The target is a rhodanese-like domain-containing protein from a Pseudobdellovibrionaceae bacterium.

Target sequence: MTSDFSLREIGGFQFENLIRNRIPFLLFNLGADTKGLFPSYHQGHLERQTIQGSQDEAVIKIREAAAPAEQAIVLLSQDGRSCELVATQLEEAGYTNVYWVKGGMNSLRQEITGG

Starting nanobody, numbered sequentially along the chain: QVQLVESGGGLVQAGGSLRLSCAASGSTSSNHVMGWYRQAPGKERELVAAINKILTAKYADSVKGRFTISRDNAKNTVYLQMNSLKPEDTAVYYCNFRPLITRRGTRTVYNYWGKGTPVTVSS

Predicted structure:
């Protein structure tokens, strides 16, 4: 499937790797509950990388954070459904390095915590 | 509008190692995936490894644990470290650059390919 080779949609292992290896990114959280996802050391790092907002606030808030065009941005929602649309809006606004979590927090929490 | 230059192939004994490099130049600012495919004589080209700009990687099952893909975003260069090489790894290895399209466009994937670098693993 072409989307599997695009790697624009990431899974739980890939997301955990961003945190564990301190790969730079911003998380734009579309209302998902991120509490308790990682042990305290990693959870604090996640929280420092996170901007909270609604779908229509994404471009505005990322610009307010002075994110450069090449900034890695990962989108997270509770179920994953609106992330691709928000990614398109960000790409139209000039951001060139945008990804999202497949299946949202529901899938991510299951994969990371084992269920 | 993307040129790919591979290097690092050659002849090596089974159990040995090689490191492939691929530098991309041209229209590389948009989001993309880079990676390596290989083609042995009489076989179809197959994915070996791919990596995105946030360093998330995917591997073929046949190379997991032996091969590592990495990239230097500042140089738009990807590397393939190939360890514990087997005669079955003998192939021409091709660098691949695949720009990502927006959701509103077609989902047609347009690929750029290098000329290939031959790798031969002797028994």
């Amino acid at each position: 499937m072409t989307s599997d080779f695009s790697l624009r949609e990431i899974g739980g292992f890939q997301f955990e790797n961003l945190i564990r290896n301190r790969i730079p990114f911003l998380l734009f959280n579309l209302g998902a509950d991120t509490k308790g996802l990682f042990p305290s050391y990693h959870q604090g790092h996640l929280e420092r990388q996170t901007i909270q907002g609604s779908q229509d606030e994404a471009v505005i808030k990322i610009r307010e954070a002075a994110a450069p065009a090449e900034q890695a941005i990962v989108l997270l929602s509770q179920d994953g459904r609106s992330c691709e649309l928000v990614a398109t809006q960000l790409e139209e606004a000039g951001y060139t390095n945008v990804y999202w979590v497949k299946g949202g927090m529901n899938s991510l929490r299951q994969e990371i915590t084992g269920g | 509008q993307v040129q790919l230059v591979e290097s690092g192939g050659g002849l090596v004994q089974a159990g040995g190692s090689l490191r492939l490099s691929c530098a991309a130049s041209g229209s590389t600012s948009s989001n993309h995936v880079m990676g390596w495919y290989r083609q042995a004589p009489g076989k179809e080209r197959e994915l070996v490894a791919a990596i995105n700009k946030i360093l998330t990687a995917k591997y073929a099952d046949s190379v997991k644990g032996r091969f590592t893909i990495s990239r230097d975003n500042a140089k738009n260069t990807v590397y393939l470290q190939m360890n514990s090489l087997k005669p079955e790894d003998t192939a021409v290895y091709y660098c691949n650059f695949r720009p990502l399209i927006t959701r509103r466009g077609t989902r047609t994937v347009y690929n750029y390919w290098g000329k290939g670098t031959p790798v031969t693993v002797s028994s």

All structures and binding changes here are computed predictions, not measurements.

What is the net effect on binding of N31T?

Prediction: Essentially none. In CDR1, Asn31 rests against target Thr96 and Asn97 and hydrogen-bonds to Tyr99 and the Thr96 backbone. Threonine holds no steady contact, and the pose shifts. The binder's His32 now reaches target Thr96 and Glu70, which may compensate. The starting sequence remains the working design.

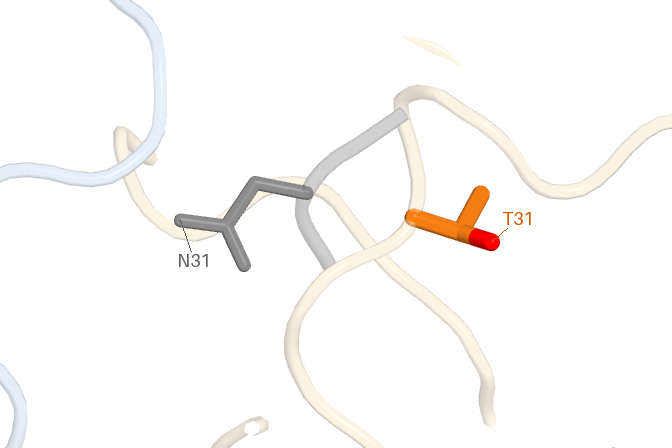
N31T, with the old binder overlaid on the new pose, the old side chain gray and the new one orange; target residues, blue in these close-ups, are too distant to appear. These views use one predicted model apiece and draw its polar contacts as dashes; the text follows the consensus of the predictions, so the two can differ.

How would R98Y change the binder's engagement with the target?

Prediction: Engagement stays about the same. Arg98 in CDR3 lies against target Phe5, whereas tyrosine only grazes Met1, Thr2 and Phe5. A new hydrogen bond from binder Thr102 to target Glu91 may offset the looser fit. Arg98 stays.

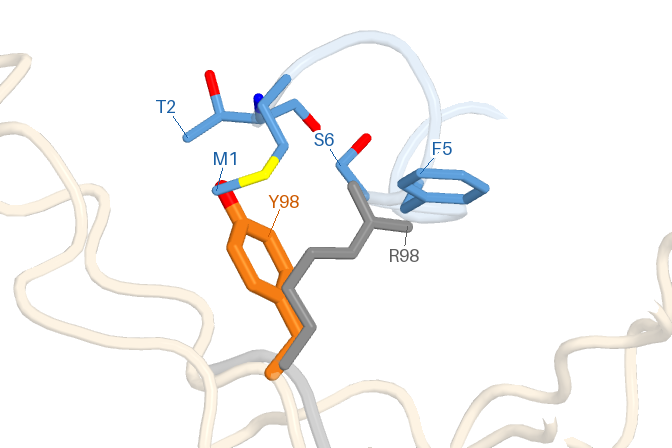
R98Y beside target Met1, Thr2, Phe5 and Ser6.

With I54V, does the binder become less sticky toward the target?

Prediction: Yes, less sticky. Ile54 in CDR2 sits against the target's helical Leu18 and strand residue Tyr99. With valine, the complex has no reliable pose. Being one carbon shorter, valine probably underfills this hydrophobic patch, and Ile54 is retained.

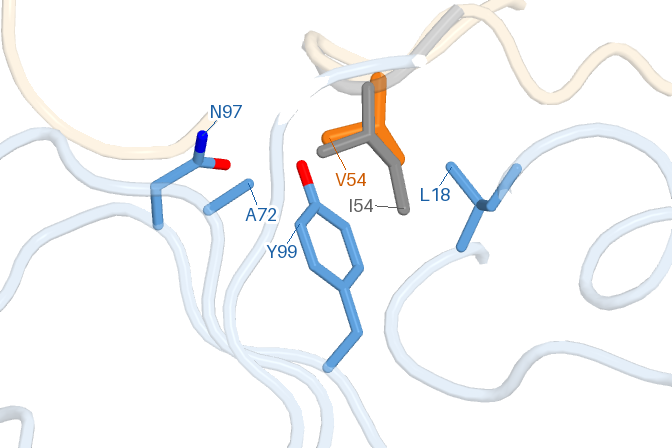
I54V near target Leu18, Ala72, Asn97 and Tyr99.

Does H32N push affinity up or down?

Prediction: Up. Neither histidine nor asparagine at this CDR1 position touches the target steadily, so the effect is presumably indirect. In CDR3, Thr102 gains a hydrogen bond to target Glu91 and the Gly105 backbone gains one to Glu92, although Arg107 also approaches the target's like-charged Arg8. H32N enters the working design.

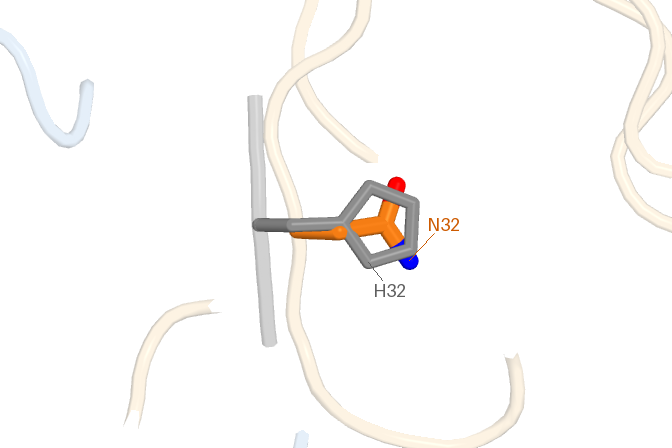
H32N, with no target residue near enough to draw.

Would I regret ordering R98L, as far as binding goes?

Prediction: Probably, since binding gets much worse. Arg98 leans on target Phe5, and with leucine no dependable pose emerges. Since tyrosine is tolerated, charge seems dispensable; leucine may lack the reach or flat surface that the other two offer an aromatic ring. The substitution is dropped.

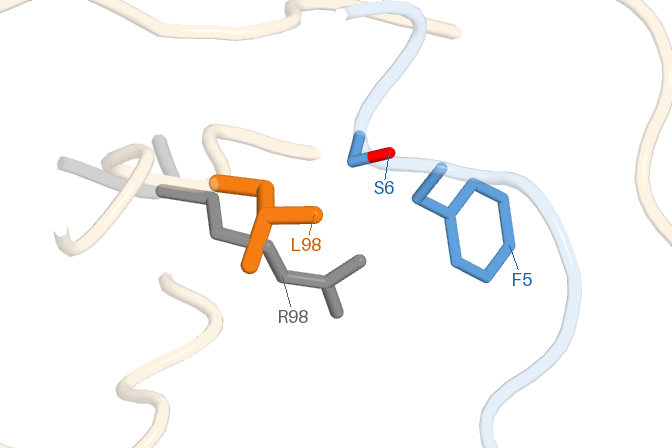
R98L next to target Phe5 and Ser6.

What is the net effect on binding when the working design receives G105S?

Prediction: A net loss. The backbone hydrogen bond from CDR3's Gly105 to target Glu92 disappears, and serine makes no lasting contact. Binder Arg107 also loses a salt bridge to target Glu84. Glycine allows backbone angles that other residues resist, and this loop may need them, so it stays.

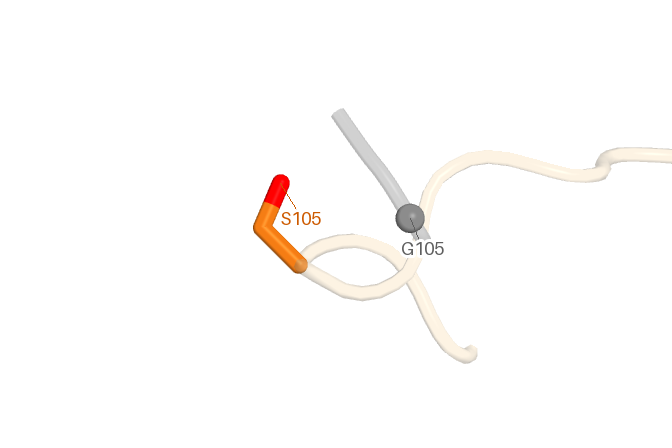
G105S, with the old binder overlaid on the new pose and no target residue in range.

How would R104Y/N111D alter engagement with the target?

Prediction: Engagement weakens. Both sites lie in CDR3. Tyr104, like the arginine it replaces, only brushes target Glu92, while Asp111 skims target Thr2 where asparagine had no steady contact. Binder Gly105 loses its bond to Glu92, and Arg107 its salt bridge to Glu84. Making the loop less positive may suit this acidic surface poorly, but neither substitution can be singled out. Both are discarded.

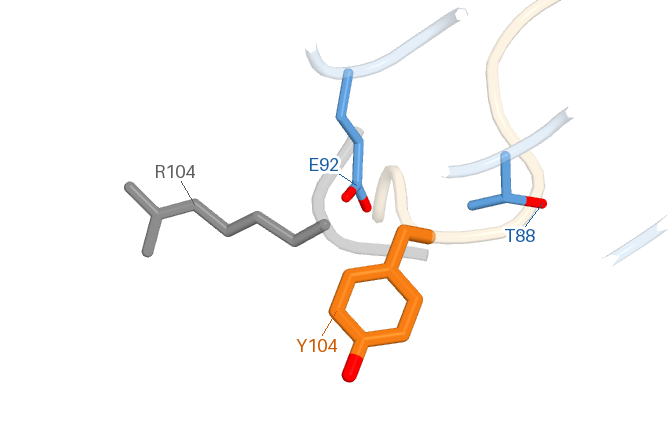
R104Y beside target Thr88 and Glu92.

Does G105P make the binder less sticky?

Prediction: Yes, it does. Proline has no backbone NH to donate and sharply restricts the loop's shape. Glycine's bond to target Glu92 goes, as does the salt bridge from binder Arg107 to target Glu84, and the pose moves. As with serine, the loop appears to miss glycine's freedom. The working design is unchanged.

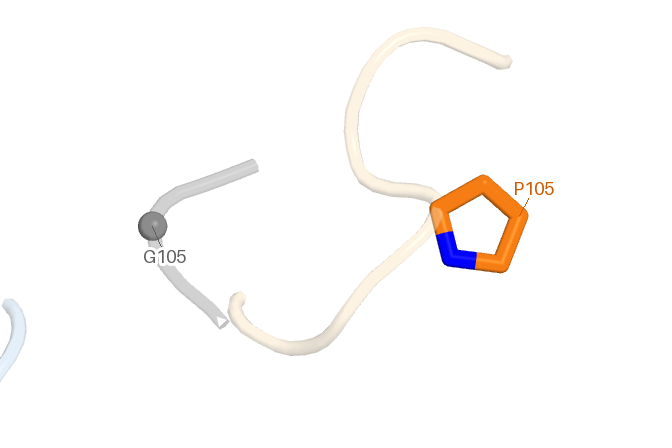
G105P, with the old binder overlaid on the new pose and no target residue close by.

Which way does R98N/I101V move affinity?

Prediction: Down. These CDR3 substitutions shorten Arg98, which contacts target Phe5, and Ile101, which scarcely reaches target Arg8. The variant cannot be placed with confidence. Lost reach at position 98 would fit the leucine result, though valine may contribute. Neither is kept.

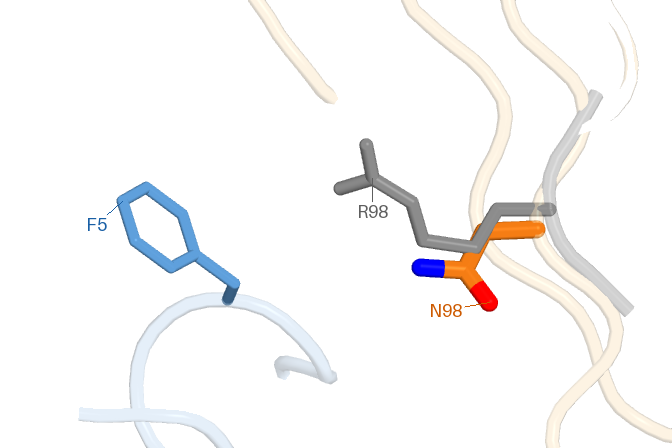
R98N near target Phe5.

Is G105H an order I would regret?

Prediction: Probably, as binding worsens. Histidine only grazes target Glu92, giving up glycine's backbone bond. The pose shifts: binder Lys53 and Ile54 gain backbone bonds to target Tyr99, but Asn31 no longer nestles against Thr96 and Asn97. Small, rigid and bulky replacements all lose the Glu92 bond, which argues for glycine itself. Gly105 remains.

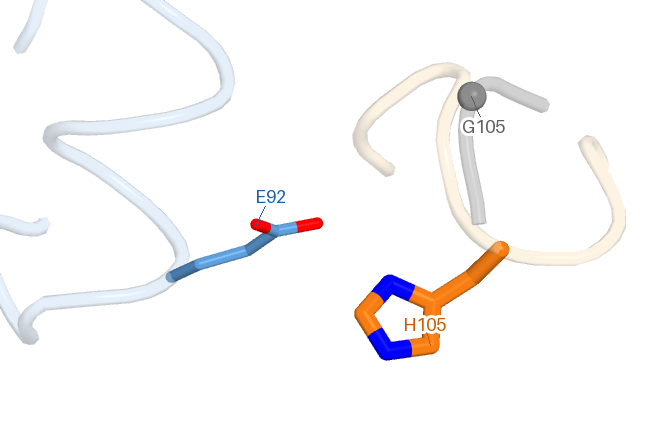
G105H beside target Glu92, with the old binder overlaid on the new pose.

What net effect does L100T have on binding?

Prediction: A net loss. Threonine touches target Ser6 and Arg8 just as CDR3's Leu100 does, but binder Thr102 loses its hydrogen bond to target Glu91, and Tyr37 leaves target Phe5. The smaller, more polar side chain may support the surrounding interface less well. The substitution is not adopted.

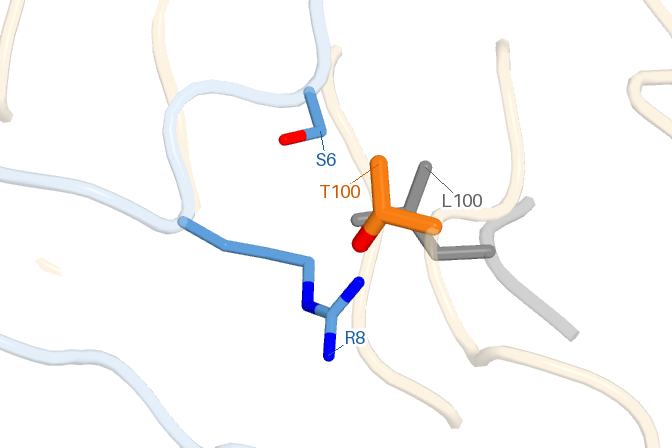
L100T against target Ser6 and Arg8.

How would T102M affect engagement?

Prediction: It weakens engagement. The hydroxyl of Thr102 in CDR3 hydrogen-bonds to Glu91 on a target helix. Methionine spreads across target Arg8, Glu84 and Glu91 but cannot replace that bond, and binder Gly105 and Arg107 lose theirs to Glu92 and Thr88. This charged surface seems to prefer a small polar partner, and Thr102 stays.

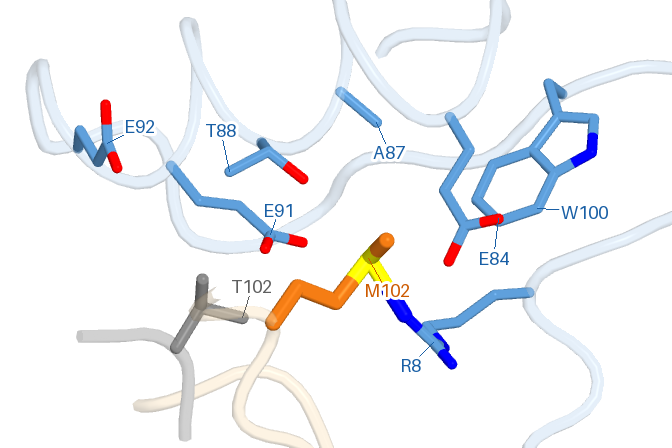
T102M among target residues including Arg8, Glu84, Thr88, Glu91 and Glu92.

With N31S, is the binder less sticky?

Prediction: Yes, less sticky. Serine still meets target Thr96 and Asn97 and bonds to the Thr96 backbone, but lacks asparagine's bond to Tyr99. The pose shifts, separating binder Val33 from target Ser6 and Ile54 from Ile10. Threonine gave up more at this position with no predicted cost, so the missing bond alone does not explain the result. Asn31 is retained.

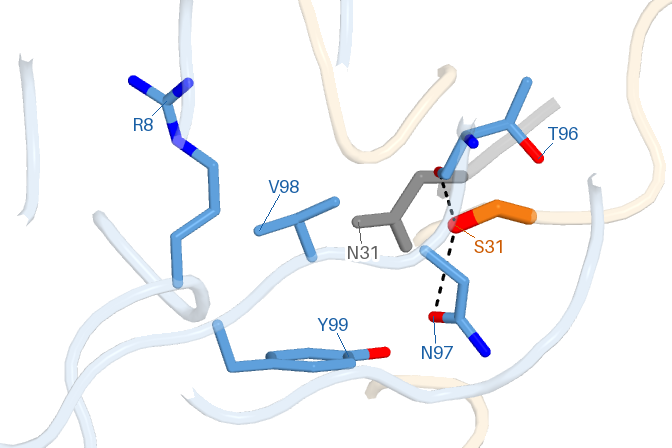
N31S near target Thr96, Asn97, Val98 and Tyr99.

Does S30T send affinity up or down?

Prediction: Neither, it seems. Ser30 in CDR1 has only a glancing contact with target Thr96, and threonine has nothing steady. At target Phe5, binder Arg98 gains a bond to the backbone while Tyr37 loses contact. Position 30 looks peripheral, and the working design stands.

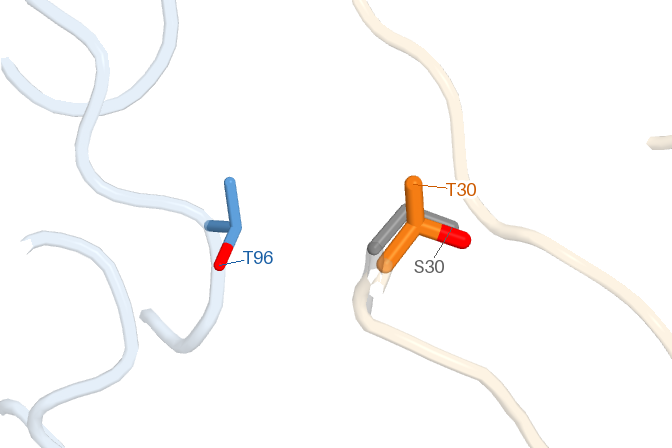
S30T beside target Thr96.

Would I regret ordering S30G/T56I?

Prediction: No, binding improves. Gly30 skims target Thr96 much as serine did. In CDR2, Thr56 rests on target Gln14, whereas isoleucine also covers Ile10 and Leu18. Binder Ile54 trades target Ile10 for Phe25, and Lys53 gains hydrogen bonds to Thr96 and Tyr99. Better hydrophobic coverage is a plausible cause, although this step cannot separate the two substitutions. Both join H32N in the working design.

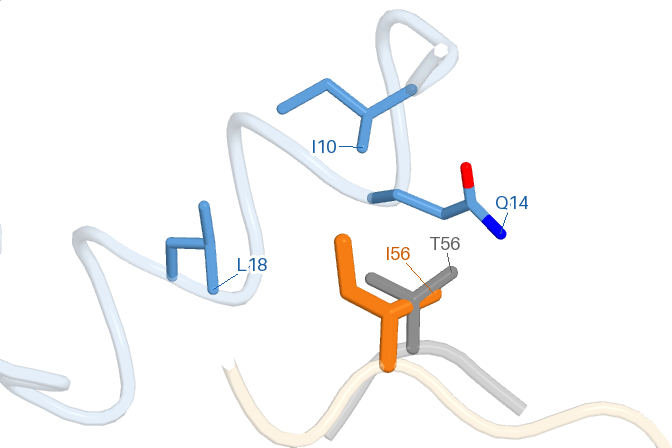
T56I against target Ile10, Gln14 and Leu18.

What is the net effect of V33L/L100G on binding?

Prediction: A large net loss. Val33 in CDR1 contacts target Ser6 and Leu7, and Leu100 contacts Ser6 and Arg8. With both changed, no trustworthy pose is found. Leucine might crowd this target loop at position 33, while glycine might leave a gap at position 100; either or both could be responsible. The pair is set aside.

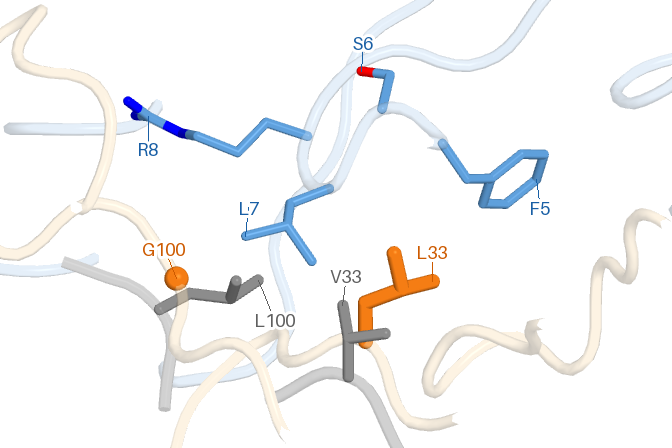
V33L/L100G along target Phe5, Ser6, Leu7 and Arg8.

How would I56L/R98K change engagement?

Prediction: Engagement weakens. Leu56 keeps isoleucine's contacts with target Ile10, Gln14 and Leu18. Arg98 both lies against target Phe5 and bonds to its backbone, whereas lysine only brushes Ser3, Asp4 and Phe5. That suggests positive charge cannot stand in for arginine's flat guanidinium group, though a cost from Leu56 is not excluded. Neither substitution is carried forward.

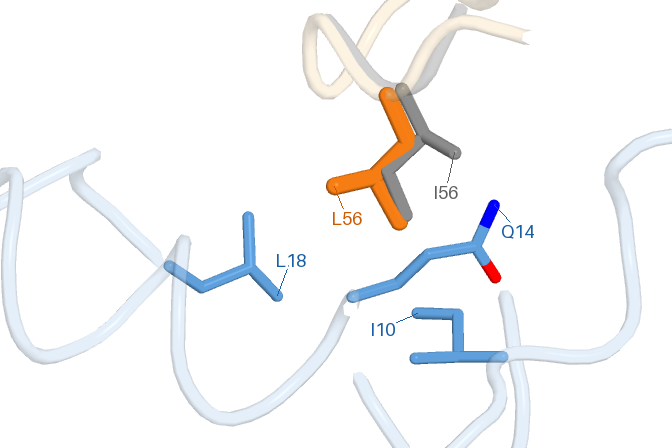
I56L against target Ile10, Gln14 and Leu18.

Does L100W leave the binder less sticky?

Prediction: No, it becomes much stickier. Leucine touches target Ser6 and Arg8. Tryptophan gives up Ser6, stays against Arg8 and hydrogen-bonds to target Glu91, while binder Arg107 also settles against Arg8. An indole offers a broad face for arginine and an NH for glutamate, a combination that probably explains its advantage over leucine and threonine. L100W enters the working design.

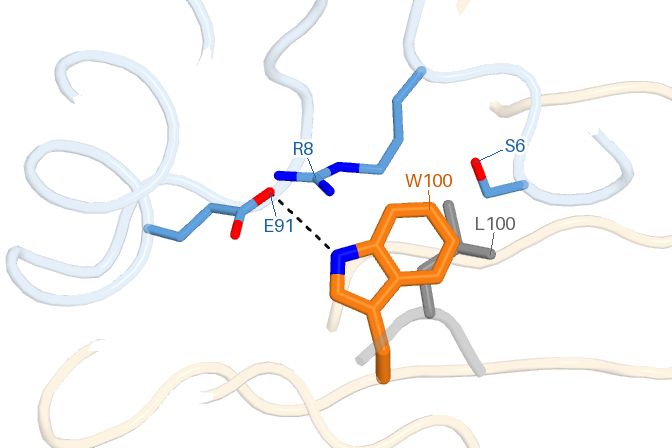
L100W with target Ser6, Arg8 and Glu91.

The best design overall carries S30G/H32N/T56I/L100W. It has a confidently modelled interface and is predicted to bind far better than the starting nanobody.

Final sequence: QVQLVESGGGLVQAGGSLRLSCAASGSTSGNNVMGWYRQAPGKERELVAAINKILIAKYADSVKGRFTISRDNAKNTVYLQMNSLKPEDTAVYYCNFRPWITRRGTRTVYNYWGKGTPVTVSS

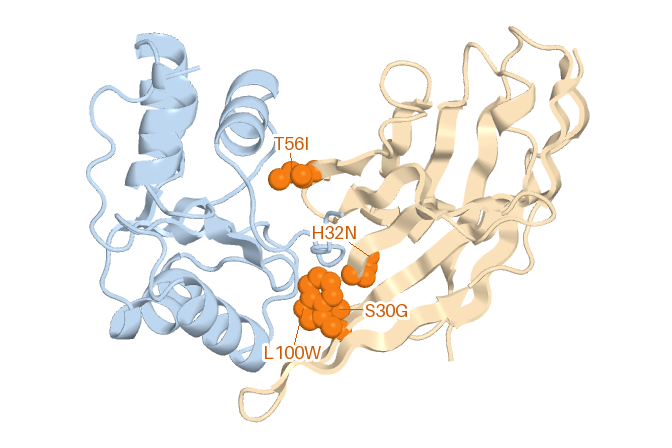
The final complex, with the target pale blue, the binder pale orange and the side chains that differ from the start as orange spheres.

Against this target, the predictions favor hydrophobic coverage from CDR2. Binder Ile54 and Ile56 together cover the target patch formed by Ile10, Gln14, Leu18, Phe25, Ala72 and Tyr99. Polar Asn31 and Lys53 secure the neighboring target Thr96 and Tyr99. Along the target's N-terminal loop, Val33 and Asn52 meet Leu7, while framework Leu47 and Arg98 meet Phe5. Position 98 appears to want a long side chain ending in a flat group, with arginine retained and tyrosine tolerated.

In CDR3, the predictions favor a large aromatic hydrogen-bond donor at position 100, spanning target Arg8 and Glu91, a small hydroxyl at position 102 for Glu91, and glycine at position 105 for the backbone bond to Glu92. Asparagine is preferred to histidine at position 32 despite making no steady contact. The changes to avoid are shrinking Ile54 or the residue at position 100, putting serine at 31, leucine at 98 or methionine at 102, and replacing Gly105.